# Side-chain replacements in a nanobody designed against a VapC toxin

The target was a type II toxin-antitoxin system VapC family toxin from Thermoanaerobacterales: MLYKNYLLDTTAIIEVLRGNKSIKKLIERWLDEGNNIYYSTLSVYEVYSGMREGEEKGVKAFFEGFSCYNLTPPIAEQAGKWTIYYRKKGITISGFDALIGATAYLNKCMLVTANVKLFPMLEETQIYKH

The starting nanobody, numbered sequentially along its chain, was: DVQLVESGGGLVQPGGSLRLSCAASGRISIFDLLGWFRQAPGKAREFVVAISRGGTTFDAVSLEGRFTISRDNAKNTVYLQINSLRPEDTAVYYCASIPSGLRDDDISASSVEYWGQGTLVTVSS

Folding the sequences together gives this model.
Amino acid sequence: MLYKNYLLDTTAIIEVLRGNKSIKKLIERWLDEGNNIYYSTLSVYEVYSGMREGEEKGVKAFFEGFSCYNLTPPIAEQAGKWTIYYRKKGITISGFDALIGATAYLNKCMLVTANVKLFPMLEETQIYKH
Amino acid sequence: DVQLVESGGGLVQPGGSLRLSCAASGRISIFDLLGWFRQAPGKAREFVVAISRGGTTFDAVSLEGRFTISRDNAKNTVYLQINSLRPEDTAVYYCASIPSGLRDDDISASSVEYWGQGTLVTVSS
């Protein structure tokens, strides 16, 4: 039995919360195939900081449905090293993107994102564009 | 292929209590809420309460706390406890599966994916 780990970045989570049927069906299909679905504590921060009055119950219900990867010292170290590496190449990566990319990388997840270009540290085979 | 089967309706006195059950068969989406609507004679179906797989509840504003929902995921069953029953609670109560949205005020009969057959609750003296 083979399975993949998927890490939803904030863009994927927002599309689910806004009722996008195609990404909901995709996630359900991945679960039906025996795959695992995760989110990051960083996405929890971003979703809660951007939600409107009356949305908290829907947001809470979403996060209850999946498992969370926490920010850890090894993840932060990896993200910091990538930030320096890409800066020397003239590429600025936001701290959140570097941390989410490192979360996916060290936990061997396929990153699910709308913004593939924000994650140059990941191979294209490690990213699913939604 | 989801089926919802309600039970527990009946005739009760004002001030009494009832516990309704809804057994779901088939695969319920992880994103769906399970919950209850009711339809009084001559009125539209109205949202009562729903619960997520993880236990987050969504309540209609007008319920005054007399309706408590719970969910047993192992049995794929939801329960509605109705306390301090009043004549205006007389209605057919429908179990429903509801694709989750962001806001609890967005839950209406048009949101429902699957309906049960309904169970009648009659409150009379």
């Amino acid at each position: 039995m083979l399975y993949k780990n998927y890490l939803l970045d904030t863009t994927a989570i927002i599309e689910v919360l806004r009722g996008n049927k195609s990404i909901k069906k995709l996630i359900e299909r991945w679960l039906d195939e025996g795959n695992n679905i995760y989110y990051s504590t960083l996405s929890v921060y971003e979703v809660y900081s951007g939600m409107r009055e009356g949305e908290e119950k829907g947001v809470k219900a979403f996060f209850e449905g999946f498992s969370c990867y926490n920010l850890t010292p090894p993840i932060a170290e990896q993200a910091g090293k990538w930030t320096i590496y890409y800066r020397k190449k003239g590429i600025t990566i936001s701290g959140f993107d570097a941390l989410i990319g490192a979360t996916a990388y060290l936990n061997k997840c396929m990153l699910v994102t709308a913004n593939v270009k924000l994650f140059p540290m990941l191979e294209e085979t490690q990213i699913y564009k939604h | 292929d989801v089926q919802l089967v309600e039970s527990g309706g009946g005739l009760v006195q004002p001030g009494g209590s009832l516990r309704l059950s809804c057994a779901a068969s088939g695969r319920i989406s992880i994103f769906d809420l399970l919950g209850w609507f009711r339809q009084a004679p001559g009125k539209a179906r109205e949202f009562v309460v729903a619960i997520s797989r993880g236990g987050t509840t969504f309540d209609a504003v007008s319920l005054e706390g007399r309706f408590t929902i719970s969910r047993d995921n192992a049995k794929n069953t939801v329960y509605l406890q109705i306390n301090s029953l009043r004549p205006e609670d007389t209605a057919v109560y429908y179990c429903a599966s509801i694709p989750s949205g962001l806001r609890d005020d967005d839950i209406s009969a048009s949101s429902v994916e699957y309906w049960g057959q309904g169970t009648l609750v009659t409150v009379s003296s």

All structures and effects described here came from computational prediction, not measurement.

## Proline 99 to glutamate and glutamate 113 to aspartate

Neither of these binder CDR3 residues had touched the target steadily. Replacing them improved predicted binding, and the design became the template, the base for subsequent replacements. Glu99 formed salt bridges with target Lys21 and Lys24, while Asp113 made no steady contact, suggesting that charge pairing helped.

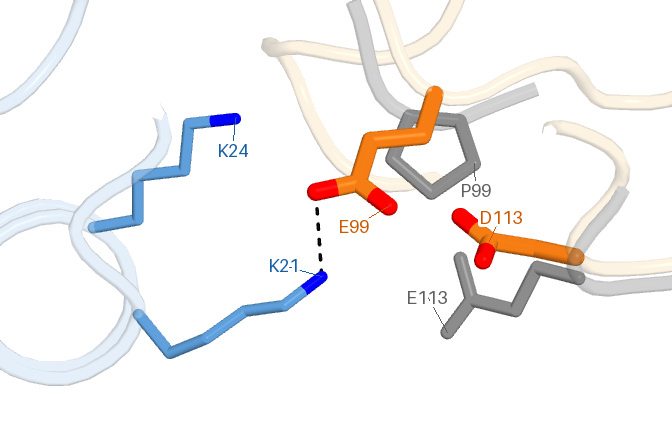
Proline 99 to glutamate and glutamate 113 to aspartate, with target Lys21 and Lys24 (old side chains gray, new orange, target blue). Here and below, any dashes link polar atoms that lie close in one sampled model; the text counts only contacts that most of the models share.

## Glycine 54 to tyrosine and threonine 57 to glutamate

In CDR2, binder Gly54 had grazed target Glu64, and the Thr57 backbone had hydrogen-bonded to target Lys57. Predicted binding was much weaker. No reliable pose emerged, so contacts could not explain the loss.

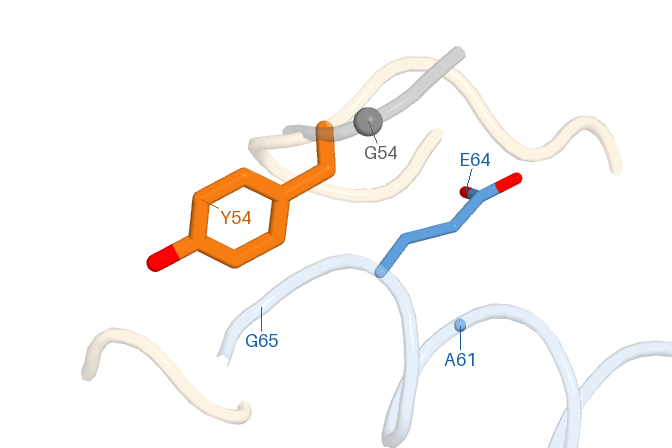
Glycine 54 to tyrosine, with target Ala61, Glu64 and Gly65.

## Threonine 57 to tyrosine and phenylalanine 58 to alanine

Both binder residues had engaged target Lys57, Thr57 through its backbone and Phe58 by packing. The pair was predicted to be very damaging. Tyr57 kept the backbone bond, but Ala58 scarcely reached the lysine, making the missing ring a plausible cause.

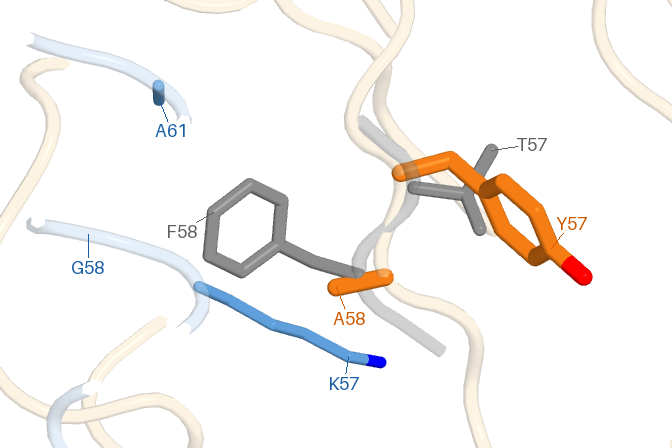
Threonine 57 to tyrosine and phenylalanine 58 to alanine, with target Lys57, Gly58 and Ala61.

## Leucine 102 to tyrosine and arginine 103 to tyrosine

Binder Leu102 had rested against target Leu17 and Glu55, while Arg103 had skimmed target residues 53 to 55. The modelled interaction got weaker. Both tyrosines found packing partners, but Tyr102 reached target Phe62 as binder Phe31 lost it, so the added bulk may have displaced existing contacts.

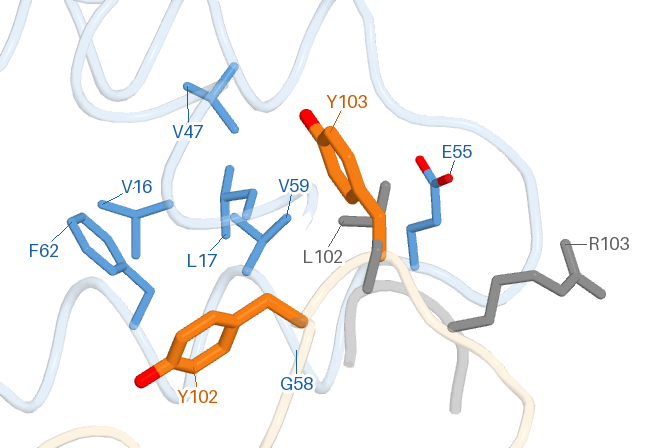
Leucine 102 and arginine 103 to tyrosine, with target Leu17, Glu55 and Phe62.

## Isoleucine 30 to phenylalanine and glycine 55 to asparagine

Binder Ile30, in CDR1, had packed against target Leu31 and Phe66, and Gly55 had brushed target Glu64. Predicted binding was reduced. Phe30 touched more of the target, yet binder Ser52 lost its hydrogen bond to Glu64, and Glu99 its bridge to target Lys24. The larger ring perhaps shifted the binder.

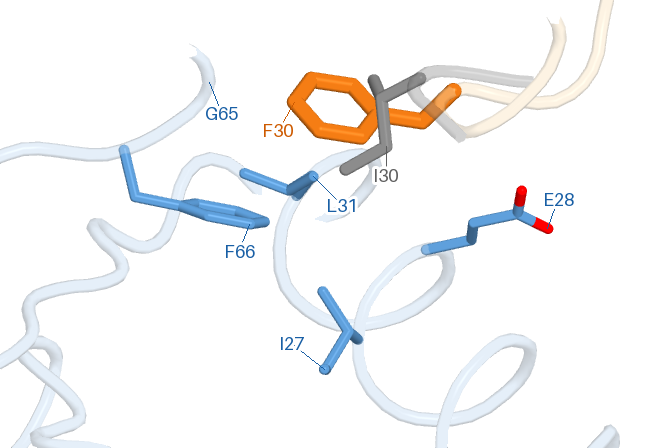
Isoleucine 30 to phenylalanine, with target Glu28, Leu31 and Phe66.

## Phenylalanine 31 to aspartate and arginine 103 to asparagine

Binder Phe31 had nestled among target Val16, Lys24, Ile27, Glu28, Phe62 and Phe66, whereas Arg103 had made only glancing contacts. Predicted binding was greatly reduced, with no dependable pose. Placing a charge in this largely hydrophobic pocket was probably costly.

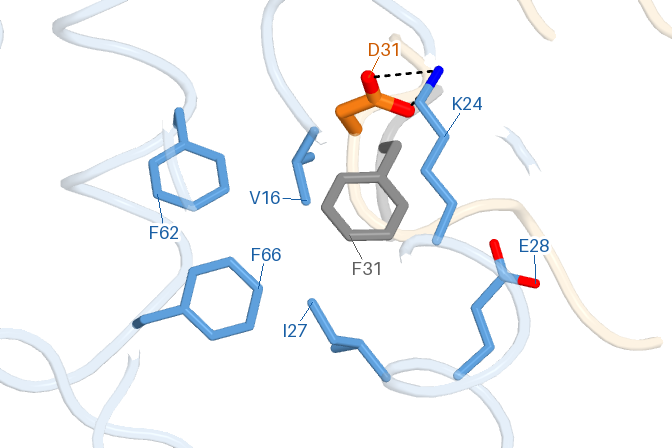
Phenylalanine 31 to aspartate, with target Val16, Ile27, Phe62 and Phe66.

## Isoleucine 30 to valine and glutamate 99 to serine

Binder Ile30 had contacted target Leu31 and Phe66, and Glu99 had paired with target Lys21 and Lys24. Predicted binding was essentially unchanged, and the template was retained. Val30 preserved the hydrophobic contacts. Ser99 gave up the salt bridges, possibly offset by new packing of binder Phe58 against target Gly58 and Ala61.

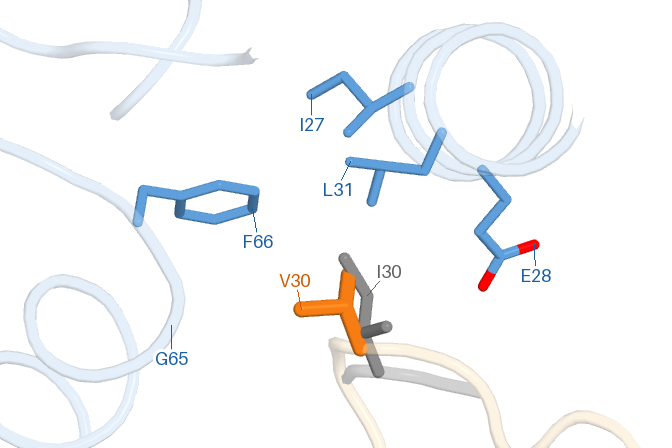
Isoleucine 30 to valine, with target Leu31, Gly65 and Phe66.

## Aspartate 32 to asparagine and glycine 101 to serine

Binder Asp32 had lacked steady contacts, and Gly101 had lightly touched target Leu17 and Gly58. The modelled interaction got stronger, and both replacements entered the template. Neither new residue made substantial contact, but binder Thr56 and Phe58 gained packing against target Ala61, while Glu99 lost its bridge to target Lys24. The benefit was presumably indirect, perhaps through loop shape.

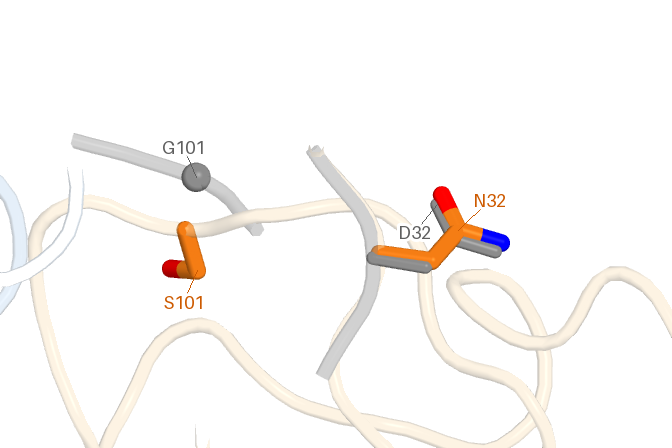
Aspartate 32 to asparagine and glycine 101 to serine, with no target residue near enough to draw.

## Threonine 56 to glutamate and leucine 102 to arginine

Binder Thr56 had packed against target Lys57 and Ala61 and hydrogen-bonded to Glu64; Leu102 had lain against target Leu17, Glu55 and Gly58. Predicted binding was far weaker. Glu56 now sat near target Glu64, and Arg102 near target Arg18 and Arg52, suggesting like-charge repulsion at both sites.

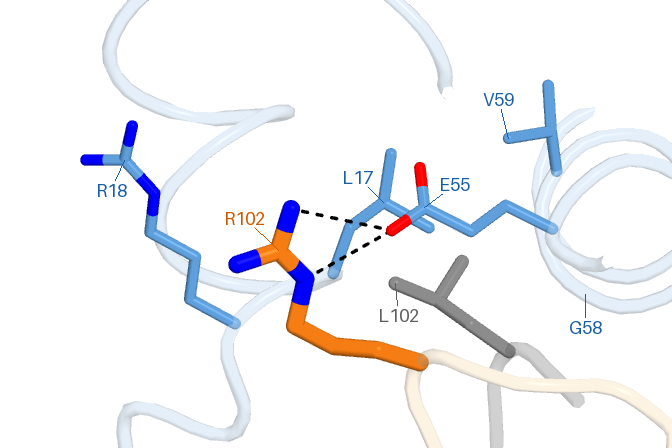
Leucine 102 to arginine, with target Leu17, Arg18 and Glu55.

## Serine 100 to aspartate and leucine 102 to asparagine

Binder Ser100 had hydrogen-bonded to target Lys24, and Leu102 had supplemented its packing with a backbone bond to target Gly58. The modelled interaction got much weaker. Both new residues made only marginal contact. Asparagine was probably too polar to replace leucine, and Asp100 formed no salt bridge despite the nearby lysine.

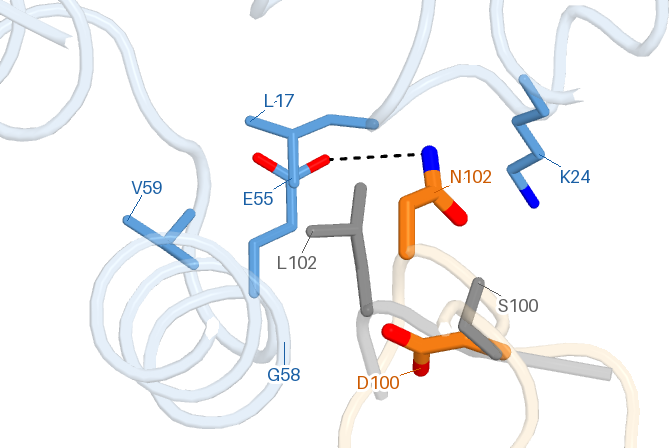
Serine 100 to aspartate and leucine 102 to asparagine, with target Leu17, Lys24 and Gly58.

## Serine 52 to tyrosine and leucine 102 to phenylalanine

Binder Ser52 had bonded to target Glu64, and Leu102 had met target Leu17, Glu55 and Gly58. These replacements were predicted to be highly damaging. Tyr52 packed against target Ala61, and Phe102 reached target Phe62, which binder Phe31 lost. As with Tyr102, a ring here appeared to compete with Phe31.

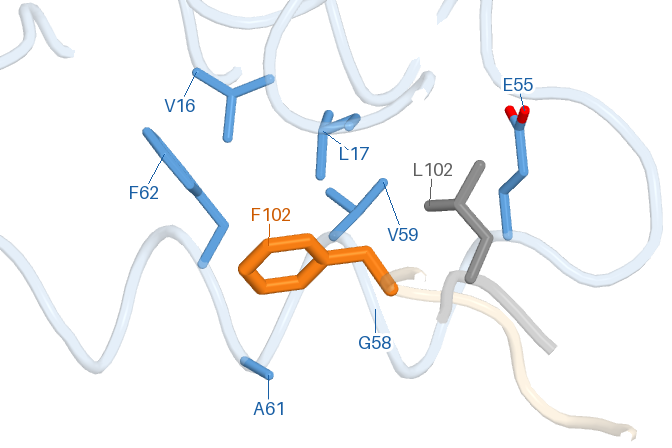
Leucine 102 to phenylalanine, with target Leu17, Ala61 and Phe62.

## Threonine 56 to tyrosine and aspartate 59 to glutamate

Binder Thr56 had hydrogen-bonded to target Glu64, and Asp59 had formed a salt bridge with target Lys57. Predicted binding was sharply reduced. Tyr56 packed broadly, but Glu59 made no steady contact and binder Thr57 lost its backbone bond to Lys57. Larger side chains may have disturbed the close fit of CDR2.

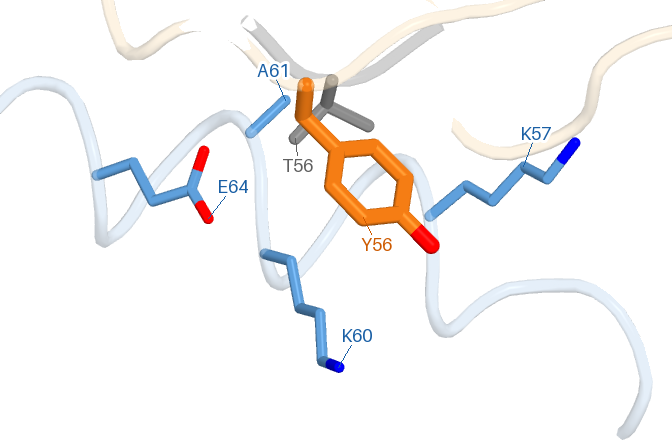
Threonine 56 to tyrosine, with target Lys57, Lys60, Ala61 and Glu64.

## Aspartate 104 to alanine and serine 108 to threonine

Binder Asp104 had made a salt bridge with target Lys57, while Ser108 had no steady partner. The pair was predicted to be tolerated, without displacing the template. Neither new residue engaged the target, and binder Asp59 also lost its bridge to Lys57, implying that these charge pairs contributed little.

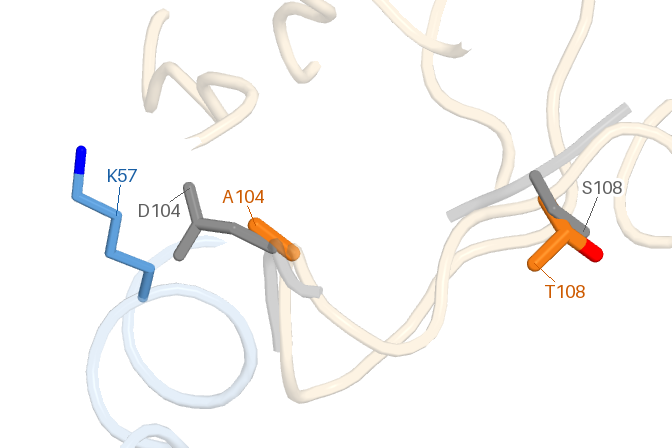
Aspartate 104 to alanine and serine 108 to threonine, with target Lys57.

## Phenylalanine 31 to asparagine and threonine 56 to asparagine

Binder Phe31 had filled the hydrophobic pocket, and Thr56 had contacted target Lys57, Ala61 and Glu64. Predicted binding was much weaker, and the binder could not be placed reliably. Loss of the ring was again a likely cause, although Asn56 may have contributed.

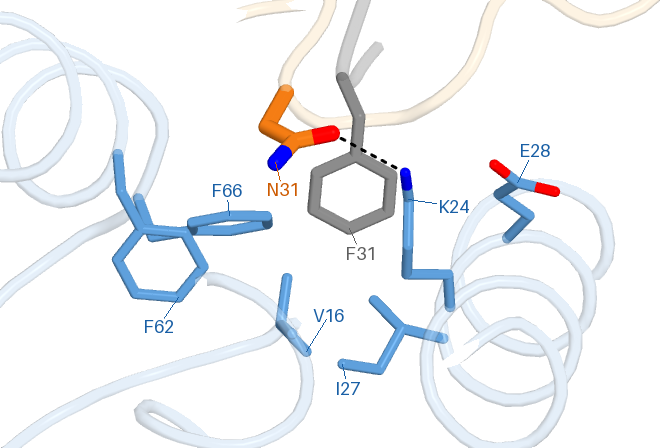
Phenylalanine 31 to asparagine, with target Val16, Ile27, Phe62 and Phe66.

## Glycine 54 to serine and aspartate 104 to asparagine

Binder Gly54 had just reached target Glu64, and Asp104 had paired with target Lys57. The modelled interaction got far weaker. Ser54 hydrogen-bonded to Glu64 as binder Ser52 lost that bond, and Asn104 made only faint contact. Since alanine had been tolerated at 104, suspicion fell on position 54, where the loop may need glycine's flexibility.

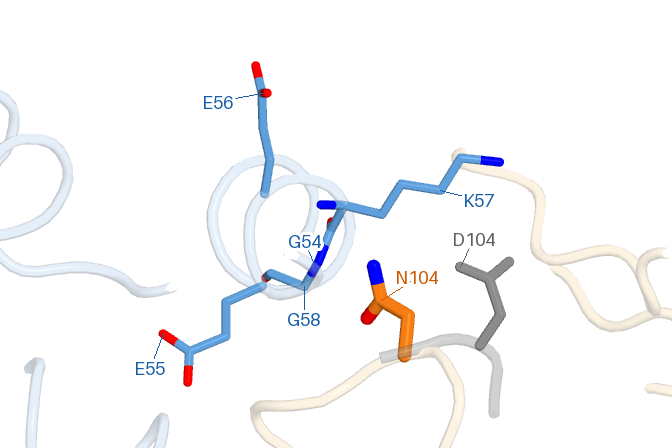
Aspartate 104 to asparagine, with target Gly54, Lys57 and Gly58.

## Arginine 27 to threonine and isoleucine 30 to valine

Binder Arg27 had formed a salt bridge with target Asp32, and Ile30 had touched target Glu28, Leu31 and Phe66. Predicted binding was reduced. Val30 still packed, but Thr27 had no steady contact, and binder residues 59, 99 and 100 lost polar interactions. Valine's earlier tolerance suggested that losing the arginine mattered more.

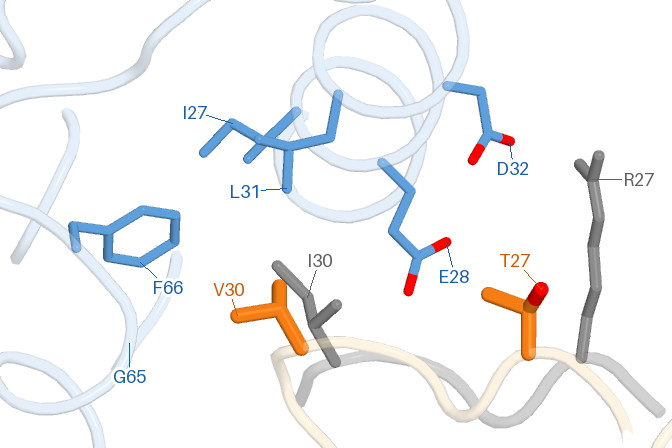
Arginine 27 to threonine and isoleucine 30 to valine, with target Leu31, Asp32 and Phe66.

## Isoleucine 30 to serine and threonine 56 to lysine

Binder Ile30 had covered target Leu31 and Phe66, and Thr56 had adjoined target Lys57, Ala61 and Glu64. The combination was predicted to be severely damaging and gave no trustworthy pose. Serine may have sacrificed hydrophobic packing, and lysine may have been too long for its site.

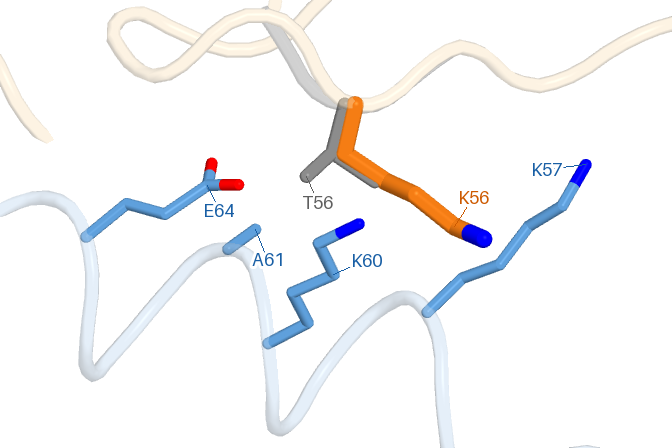
Threonine 56 to lysine, laid onto the template's pose, with target Lys57, Lys60, Ala61 and Glu64.

## Serine 52 to alanine and aspartate 105 to glutamate

Binder Ser52 had hydrogen-bonded to target Glu64, whereas Asp105 had lacked steady contact. Predicted binding was stronger, and both replacements were kept. Ala52 only grazed target Ala61 and Glu105 remained unengaged, but binder Thr56 gained a backbone bond to Glu64. Removing the hydroxyl possibly let CDR2 settle better, although neither replacement was tested alone.

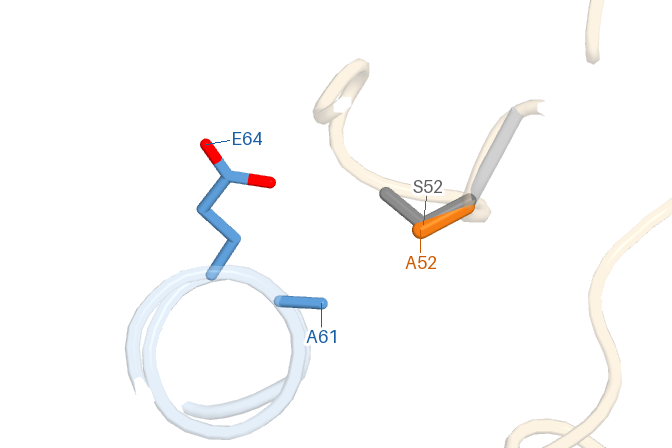
Serine 52 to alanine, with target Ala61 and Glu64.

## What the predictions favored

This last design was the best, with far stronger predicted binding than the start and a moderately confident modelled interface. It carried Asn32, Ala52, Glu99, Ser101, Glu105 and Asp113: DVQLVESGGGLVQPGGSLRLSCAASGRISIFNLLGWFRQAPGKAREFVVAIARGGTTFDAVSLEGRFTISRDNAKNTVYLQINSLRPEDTAVYYCASIESSLRDEDISASSVDYWGQGTLVTVSS

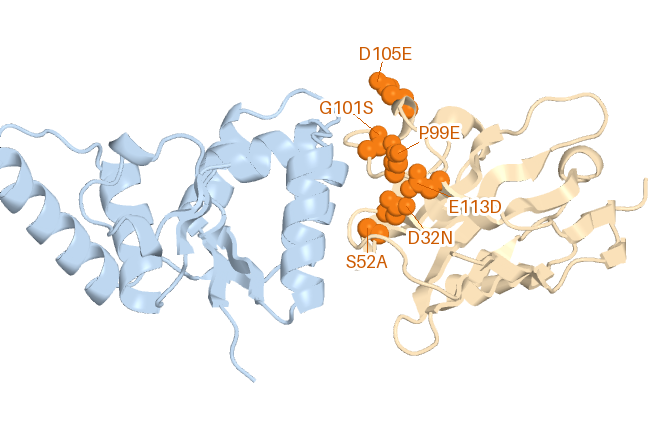
The final complex, with the target pale blue, the binder pale orange and side chains differing from the start as orange spheres.

Because replacements came in pairs, the preferences at individual positions remained inferences. The predictions favored a hydrophobic core of binder residues: aromatic Phe31 in the pocket around target Phe62 and Phe66, isoleucine or valine at 30 beside target Leu31, Phe58 against target Lys57 and Ala61, and aliphatic Leu102 against target Leu17. Around this core, they favored compact binder residues at 52, 54 and 56, with Thr56 bonding to target Glu64, and Arg27 opposite target Asp32. Binder Glu99 suited target Lys21, although its salt bridges, like that of Asp104, appeared dispensable.

The predictions disfavored polar residues at binder positions 30, 31 and 102, rings at 30 or 102, added bulk in CDR2, and like charges facing target Glu64 or Arg18. Every predicted gain came from changing peripheral residues while leaving the hydrophobic core intact.